# Fitting a helical minibinder to a YCII-related protein

A binder for this site on a mycobacterial YCII-related domain-containing protein has to satisfy two kinds of chemistry at once. Strands and loops present nonpolar side chains and exposed backbone, while a neighbouring helix carries acidic and amide groups. Covering the first surface must not leave polar groups on either one stranded without partners.

Target sequence: MSRYMLSIVYAPGAVQPDEAALETIGADVQAVTRNMQEAGVWLFAAGLQPADTATMVTAGASGHTITDGPYTETKEQLGGFSIIDVPSLAEAQRWAAEVSRAVWCPIEVRGLDRGCGEID

Starting binder, 70 residues: SREEEILERYMEIVRKYAKGGDLPEAIREAIKLFKEAGIEVTYPDWLWFIISGTDEESAREFAEYVIRKQ

Folding the sequences together gives this model.
Amino acid sequence: MSRYMLSIVYAPGAVQPDEAALETIGADVQAVTRNMQEAGVWLFAAGLQPADTATMVTAGASGHTITDGPYTETKEQLGGFSIIDVPSLAEAQRWAAEVSRAVWCPIEVRGLDRGCGEID
Amino acid sequence: SREEEILERYMEIVRKYAKGGDLPEAIREAIKLFKEAGIEVTYPDWLWFIISGTDEESAREFAEYVIRKQ
Repeated sequence: MSRYMLSIVYAPGAVQPDEAALETIGADVQAVTRNMQEAGVWLFAAGLQPADTATMVTAGASGHTITDGPYTETKEQLGGFSIIDVPSLAEAQRWAAEVSRAVWCPIEVRGLDRGCGEID
Repeated sequence: SREEEILERYMEIVRKYAKGGDLPEAIREAIKLFKEAGIEVTYPDWLWFIISGTDEESAREFAEYVIRKQ
């Protein structure tokens, strides 16, 4: 069993869902989340606050600096993420496809190394 | 104020959903409210509501952000 982060990626200029599509997205997100929970693979999920609320903090010799904006060289933004515990990358990718279908966005799948603490 | 009225109407929708209401219906009601108020909300900002919508603190922060962004 390994942990993976599934991140919702949004590109500027992507087609905006209309009202009916947003309702469908909501229902489909609830369904895929329920399915992951029932399968025992779901650990955590959160929607992210808008990217223009993000800041970068860099330590200096005697203090730190704070700059506005997310860390990325592209204009793509993160809309949310989930953490799952699955047997393999292939299984993580199968769940990611379900999530992508639900949210109408690409999903970045990235494995987590074993940390020194618990996610709880 | 008008902003406070919009915020409270939004929070009524969120509270109804949090009590076991239907999320697609809550989305529909929120879209109608924001359209009537002239507030534009785009994807991916809607993902914040869709993923975290049952948490009242998150919902209030979302609404304050979109109302004041205008």

All structures and binding effects here are computed, and would need to be confirmed by experiment. Each mutant is built on, and compared with, the best design so far, called the template.

## Mutant 1: Y43L

Binder Y43, in helix 3, lies against target Y10, P17 and L22. Its backbone hydrogen-bonds to target Y10 and Q16, and its side chain to the backbone of V103. With leucine here, predicted affinity is lower. Of these interactions, only the P17 contact and the Q16 bond survive, suggesting that tyrosine's reach and hydroxyl both serve this template.

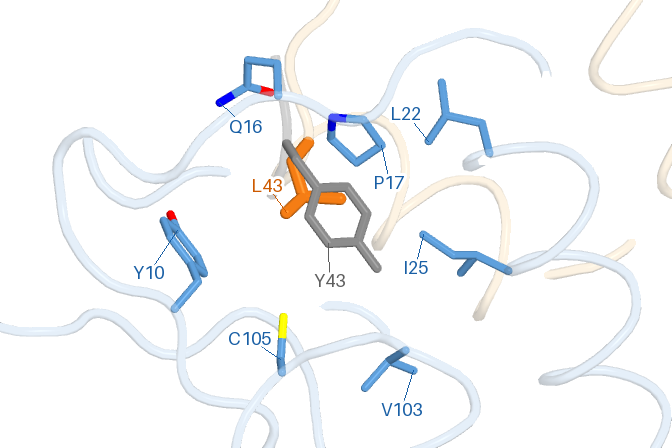
Y43L (old side chain gray, new one orange) is shown with target residues in blue, including Y10, Q16, P17 and V103. Throughout, dashed lines are the polar contacts of just the one model drawn; the text goes by what most predictions agree on, which may be fewer bonds.

## Mutant 2: E61Y

Binder E61, in helix 4, only grazes target Q49. Changing it to tyrosine is predicted to be harmless, though no improvement, and the template stays. The ring rests on Q49, but binder Y43 loses its bond to target Y10 and binder L47 leaves target G79, which may cancel any gain.

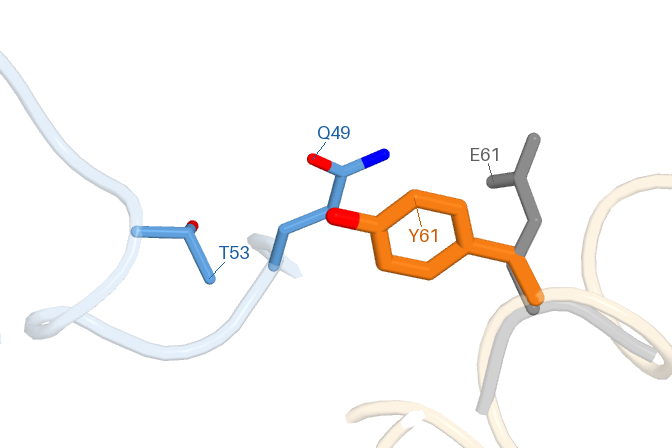
E61Y is shown with target Q49 and T53.

## Mutant 3: I27L, Y43H and W48I

Binder I27, in helix 2, contacts target L22 and E23. In helix 3, Y43 sits by target Y10 and P17, and W48 covers target Q49 and P50. The triple mutant ranks far lower. No reliable bound arrangement emerges, so there are no new contacts to interpret. Shrinking two aromatic residues together may remove too much support, but no single mutation can be blamed.

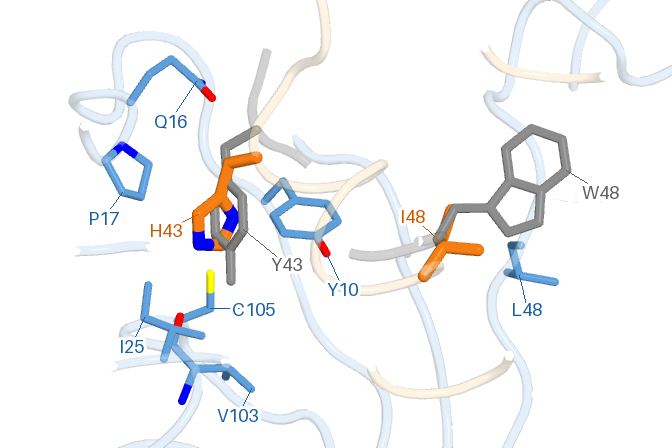
Y43H and W48I are shown with target residues including Y10, P17, L48 and V103.

## Mutant 4: P44Y, D45L and Y65N

Binder P44 touches target Y10, and D45 touches target P50. In helix 4, binder Y65 lies on target P50, D52 and T53, hydrogen-bonding to D52. Together, the mutations are predicted to be harmful. Y44 reaches both Y10 and P50, but L45 and N65 hardly meet the target. Binder K69 gains a salt bridge to target D52, apparently too little to offset the losses.

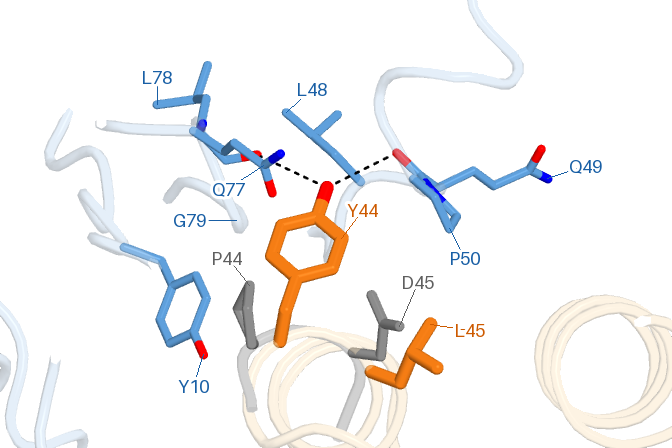
P44Y and D45L are shown with target residues including Y10, P50 and Q77.

## Mutant 5: E25K and P44L

Binder E25, in helix 2, has no lasting target contact, while P44 touches only target Y10. This mutant ranks higher and becomes the template. L44 spans target Y10 and Q77, and binder I51 gains target I8, although binder L47 loosens its contacts. Leucine plausibly covers the strand surface better than proline. K25 makes no steady contact, but the charge reversal could matter on an acidic target, so the credit cannot be divided.

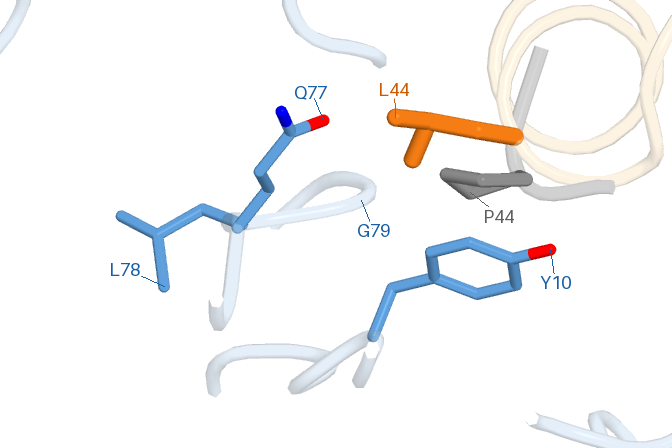
P44L is shown with target Y10, Q77, L78 and G79.

## Mutant 6: Y43L

In this template, binder Y43 contacts target Y10, P17, L22 and I25, and bonds to Q16 and V103. Leucine again lowers predicted affinity. It keeps Y10, P17 and Q16, but falls short of L22 and I25 and has no hydroxyl to offer V103. Those losses probably outweigh the new contacts that binder L47 and I50 make nearby.

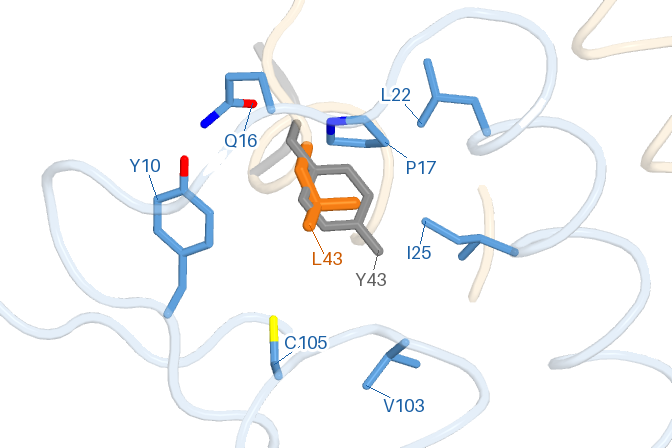
Y43L is shown with target residues including Y10, P17, L22, I25 and V103.

## Mutant 7: L47V

Binder L47, in helix 3, lightly brushes target I8, Y10, G79, V103 and C105. The valine mutant ranks lower. V47 actually makes steadier contact with I8 and G79, so the contacts do not explain the result. One possibility is that valine, branched at its β carbon, suits a helix less well.

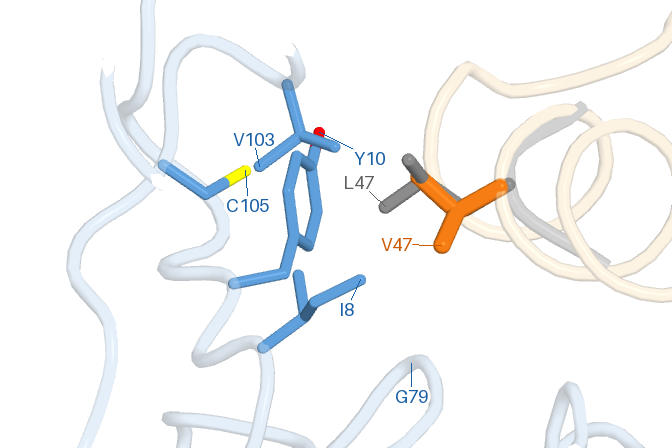
L47V is shown with target I8, Y10, G79, V103 and C105.

## Mutant 8: P24Y

Binder P24, in helix 2, meets E23 and A27 on the target helix. Tyrosine at this position is predicted to be harmful. Its ring adds target G26 and Q30, but binder L23 loses those same partners and binder I31 loses target L22. The bulky group seems to displace its neighbours between the two helices.

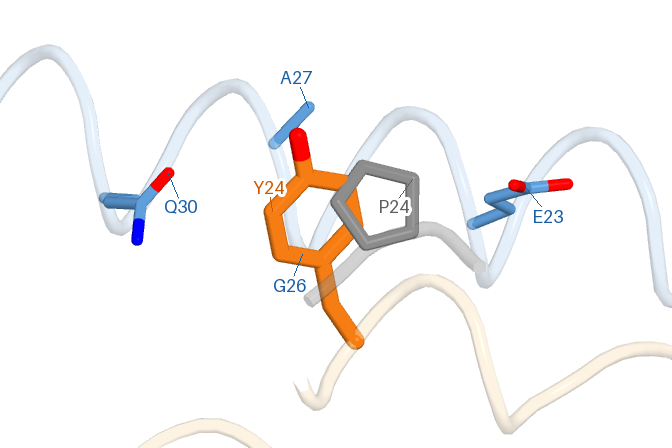
P24Y is shown with target E23, G26, A27 and Q30.

## Mutant 9: I31A

Binder I31, farther along helix 2, touches target E19 and L22. With alanine, predicted affinity is higher, and the mutation is carried forward. A31 keeps only E19, but binder R28 now reaches target E19 and A20, and binder P24 reaches target Q30. Removing bulk probably lets the helices settle together more comfortably. A mutation's value can lie in what it allows its neighbours to do.

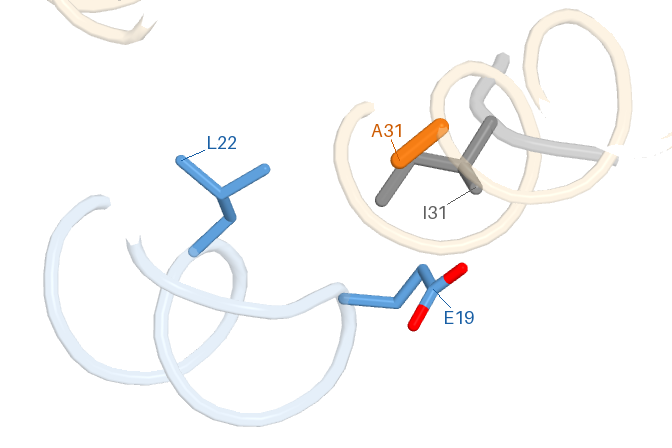
I31A is shown with target E19 and L22.

## Mutant 10: K35S and Y65F

Binder K35, in helix 2, forms a salt bridge with target E19, and binder Y65 hydrogen-bonds to target D52. The double mutant ranks lower. S35 scarcely reaches E19, while F65 rests on target P50 and T53 without a hydroxyl for D52. The contacts gained with I31A also disappear. Two target carboxylates lose partners, a likely cost, though the share of each is unknown.

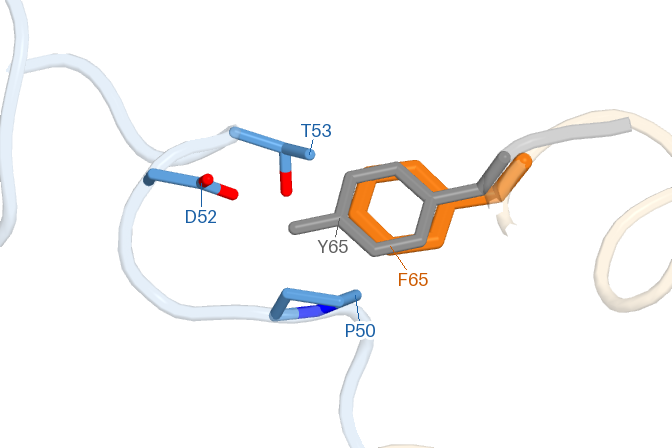
Y65F is shown with target P50, D52 and T53.

## Mutant 11: P24H and W48L

Binder P24 now touches target E23, A27 and Q30, while binder W48 covers the target loop at L48, Q49 and P50. Predicted affinity falls when both are replaced. H24 hydrogen-bonds to Q30, but the leucine contacts only target G47, and the salt bridge from binder K35 breaks. Uncovering the loop may be costly, as may crowding at position 24.

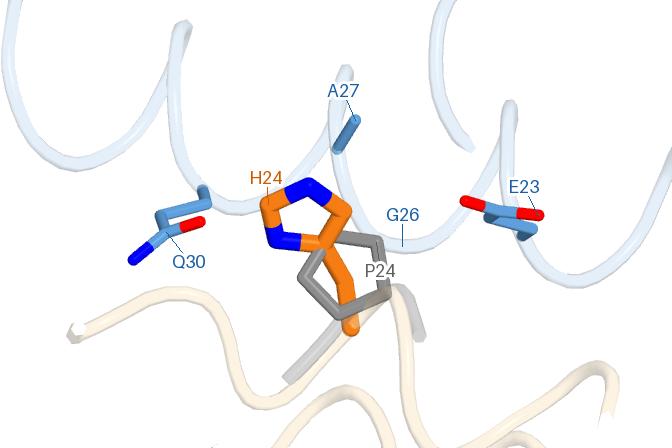
P24H is shown with target E23, G26, A27 and Q30.

## Mutant 12: R28A, L44F and W46F

Binder R28 lies along target E19, A20 and E23, forming a salt bridge with E23. Binder L44 touches target Y10 and Q77, and W46 touches target L22. This combination ranks far lower. A28 still meets E23 but cannot pair with its charge. F44 extends to target L78 and G79, and F46 retains L22. The lost salt bridge is a plausible contributor, though it is not tested alone.

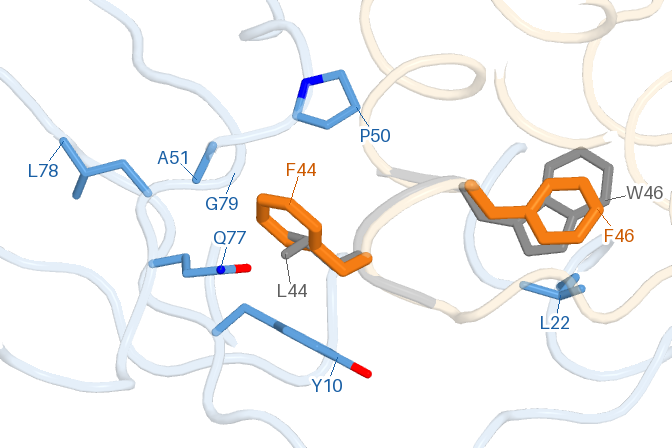
L44F and W46F are shown with target residues including Y10, L22, Q77 and G79.

## Mutant 13: Y43V

Binder Y43 still reaches from target Y10 and P17 to L22, I25 and V103. Valine is predicted to be harmful. It stays near Y10, Q16 and P17 and keeps the backbone bond to Q16, but loses the three more distant partners. Like leucine substituted alone, it probably leaves this recess underfilled.

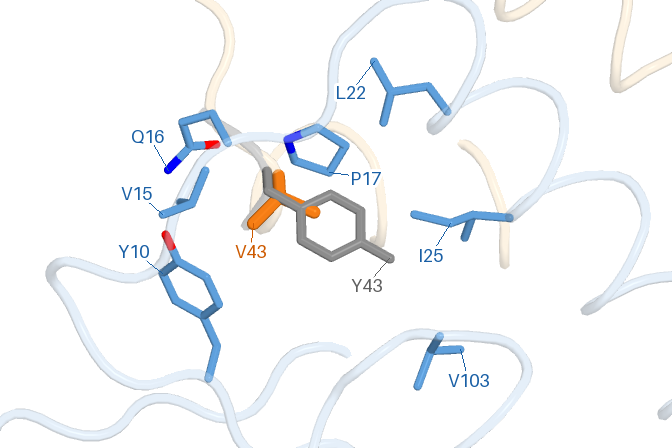
Y43V is shown with target residues including Y10, Q16, P17, L22 and V103.

## Mutant 14: L44F

Binder L44 rests on target Y10 and Q77. On its own, the change to phenylalanine lowers predicted affinity. The ring adds target L78 and G79, while binder L47 loses G79 and binder P24 loses target Q30. An aromatic group may crowd this position, which would also fit the lower ranks of mutants 4 and 12.

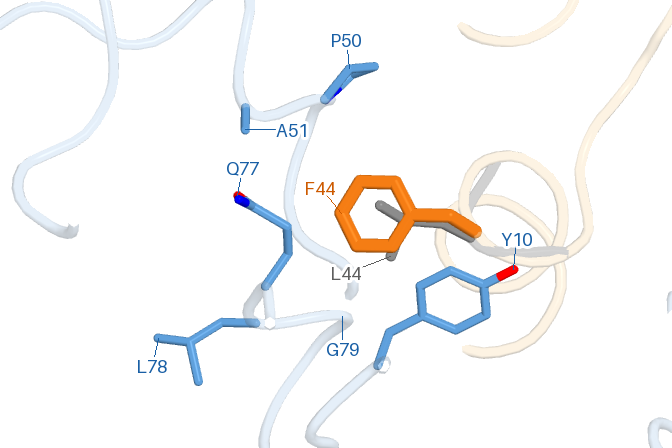
L44F is shown with target residues including Y10, Q77, L78 and G79.

## Mutant 15: S52T

Binder S52, in the loop after helix 3, is only marginally in contact with target G47. The threonine mutant ranks about level with the template, which is retained. T52 has no persistent target contact, suggesting that this side chain contributes little.

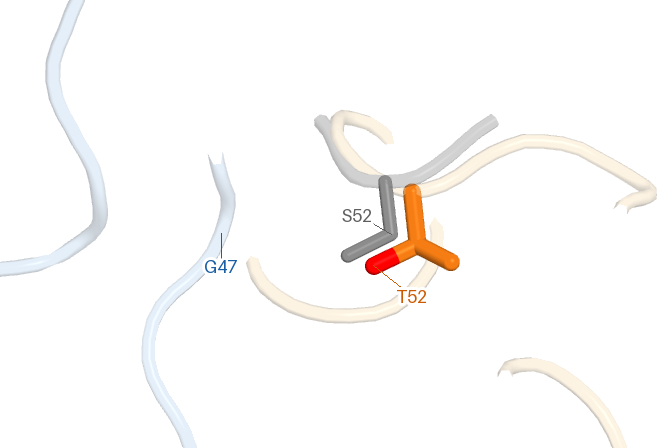
S52T is shown with target G47.

## Mutant 16: P24G and E61Q

Binder P24 sits against target E23, A27 and Q30, and E61 skims target Q49. Predicted affinity is essentially unchanged, so neither mutation is kept. G24 makes only faint contacts, but binder L23 gains target G26 and Q30, and Q61 hydrogen-bonds to Q49. Binder A31 and K35 lose target E19, so gains and losses may balance.

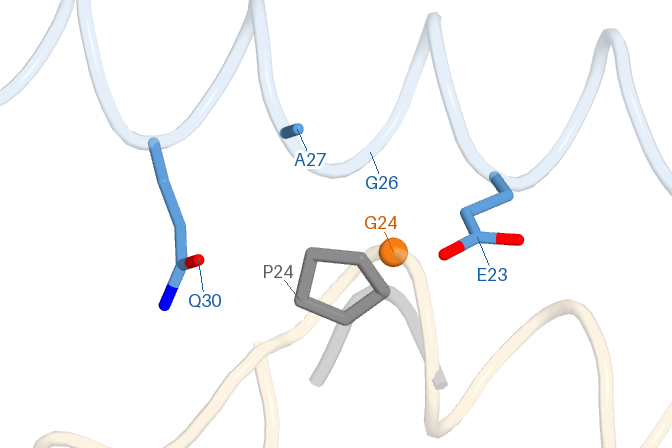
P24G is shown with target E23, G26, A27 and Q30.

## Mutant 17: Y43L, I51M and G53P

Binder Y43 occupies the recess by target Y10, P17 and V103. Binder I51, at the end of helix 3, touches target I8, A46 and G47, while G53 in the following loop has no steady partner. Together these mutations are predicted to be helpful, and all three enter the template.

L43 again gives up L22, I25 and the V103 bond, though binder L47 gains V103. M51 keeps isoleucine's contacts and adds a backbone-to-backbone hydrogen bond with G47. Unbranched methionine may permit a closer approach, and P53 may stiffen the loop without touching the target. Because Y43L alone ranked lower on two earlier templates, the benefit probably depends on one or both of its companions.

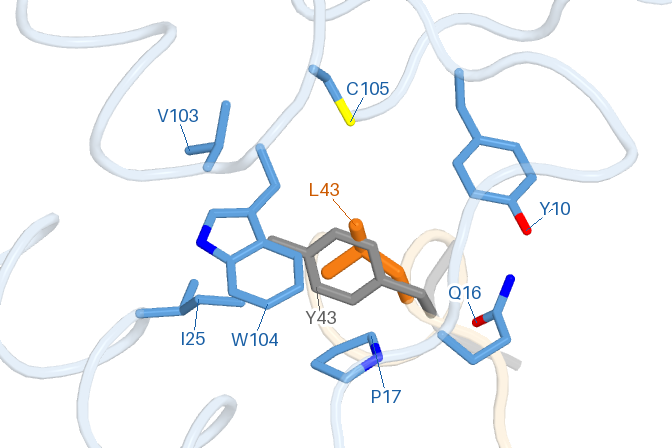
Y43L is shown with target residues including Y10, Q16, P17 and V103.

## Mutant 18: M51Q and S52A

Binder M51 lies on target I8, A46 and G47, with its backbone bond to G47, and S52 just brushes G47. The pair is predicted to be harmless but brings no gain, leaving the template in place. Q51 loses I8 and the G47 bond but hydrogen-bonds to the backbone of target G79, which may compensate. A52 has no steady contact.

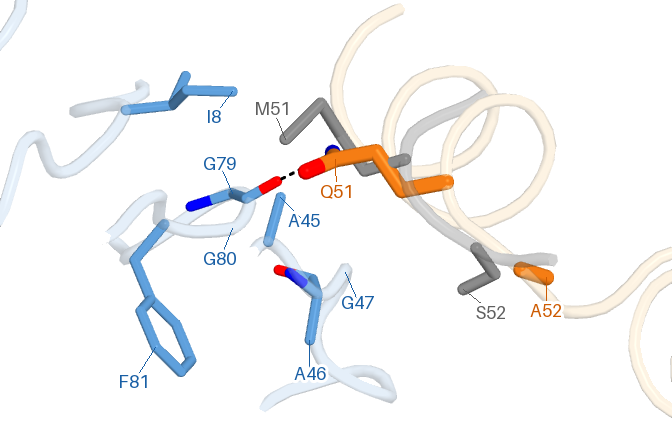
M51Q and S52A are shown with target residues including I8, A46, G47 and G79.

## The resulting design

Mutant 17 is the best overall. It carries E25K, I31A, Y43L, P44L, I51M and G53P, ranks far higher than the starting binder, and has a confidently predicted interface.

Final sequence: SREEEILERYMEIVRKYAKGGDLPKAIREAAKLFKEAGIEVTLLDWLWFIMSPTDEESAREFAEYVIRKQ

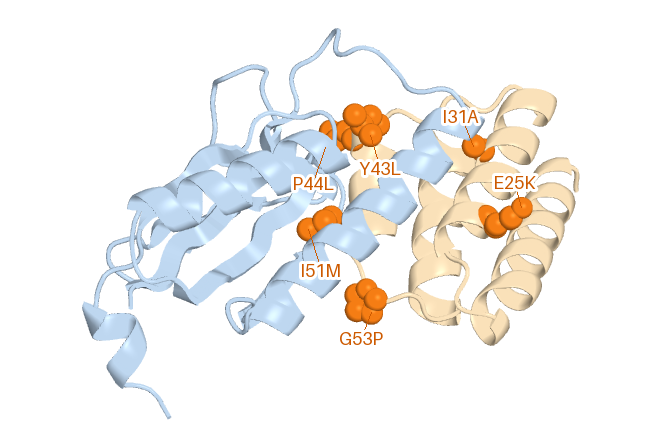
The final complex is shown with the target in pale blue, the binder in pale orange, and side chains that differ from the start as orange spheres.

## What this target wants from a binder

The predictions favor a largely nonpolar helix 3 against the target's strands and loops. Binder L44 covers target Y10 and Q77, L47 meets I8 and V103, and W48 spreads over L48 to P50, with W46 and I50 supporting against L22 and V29. Position 51 needs to fit target A46 and G47, and it accepts methionine or, alongside S52A, glutamine. Position 43 favors tyrosine over leucine or valine in single comparisons, and leucine succeeds only together with I51M and G53P.

Along the target helix, the predictions favor small residues at binder positions 24 and 31. The higher-ranking designs also keep partners for the target's acids: R28 for E23, K35 for E19, and the Y65 hydroxyl for D52. Evidence for those pairings, and for W48, comes from combined mutations. Binder positions 52 and 61 appear tolerant.

The changes to avoid are bulky rings at binder positions 24 and 44, valine at 47, and stripping the target's carboxylates of their partners. An added contact is not enough by itself, since several larger side chains touch more of the target while costing their neighbours contacts.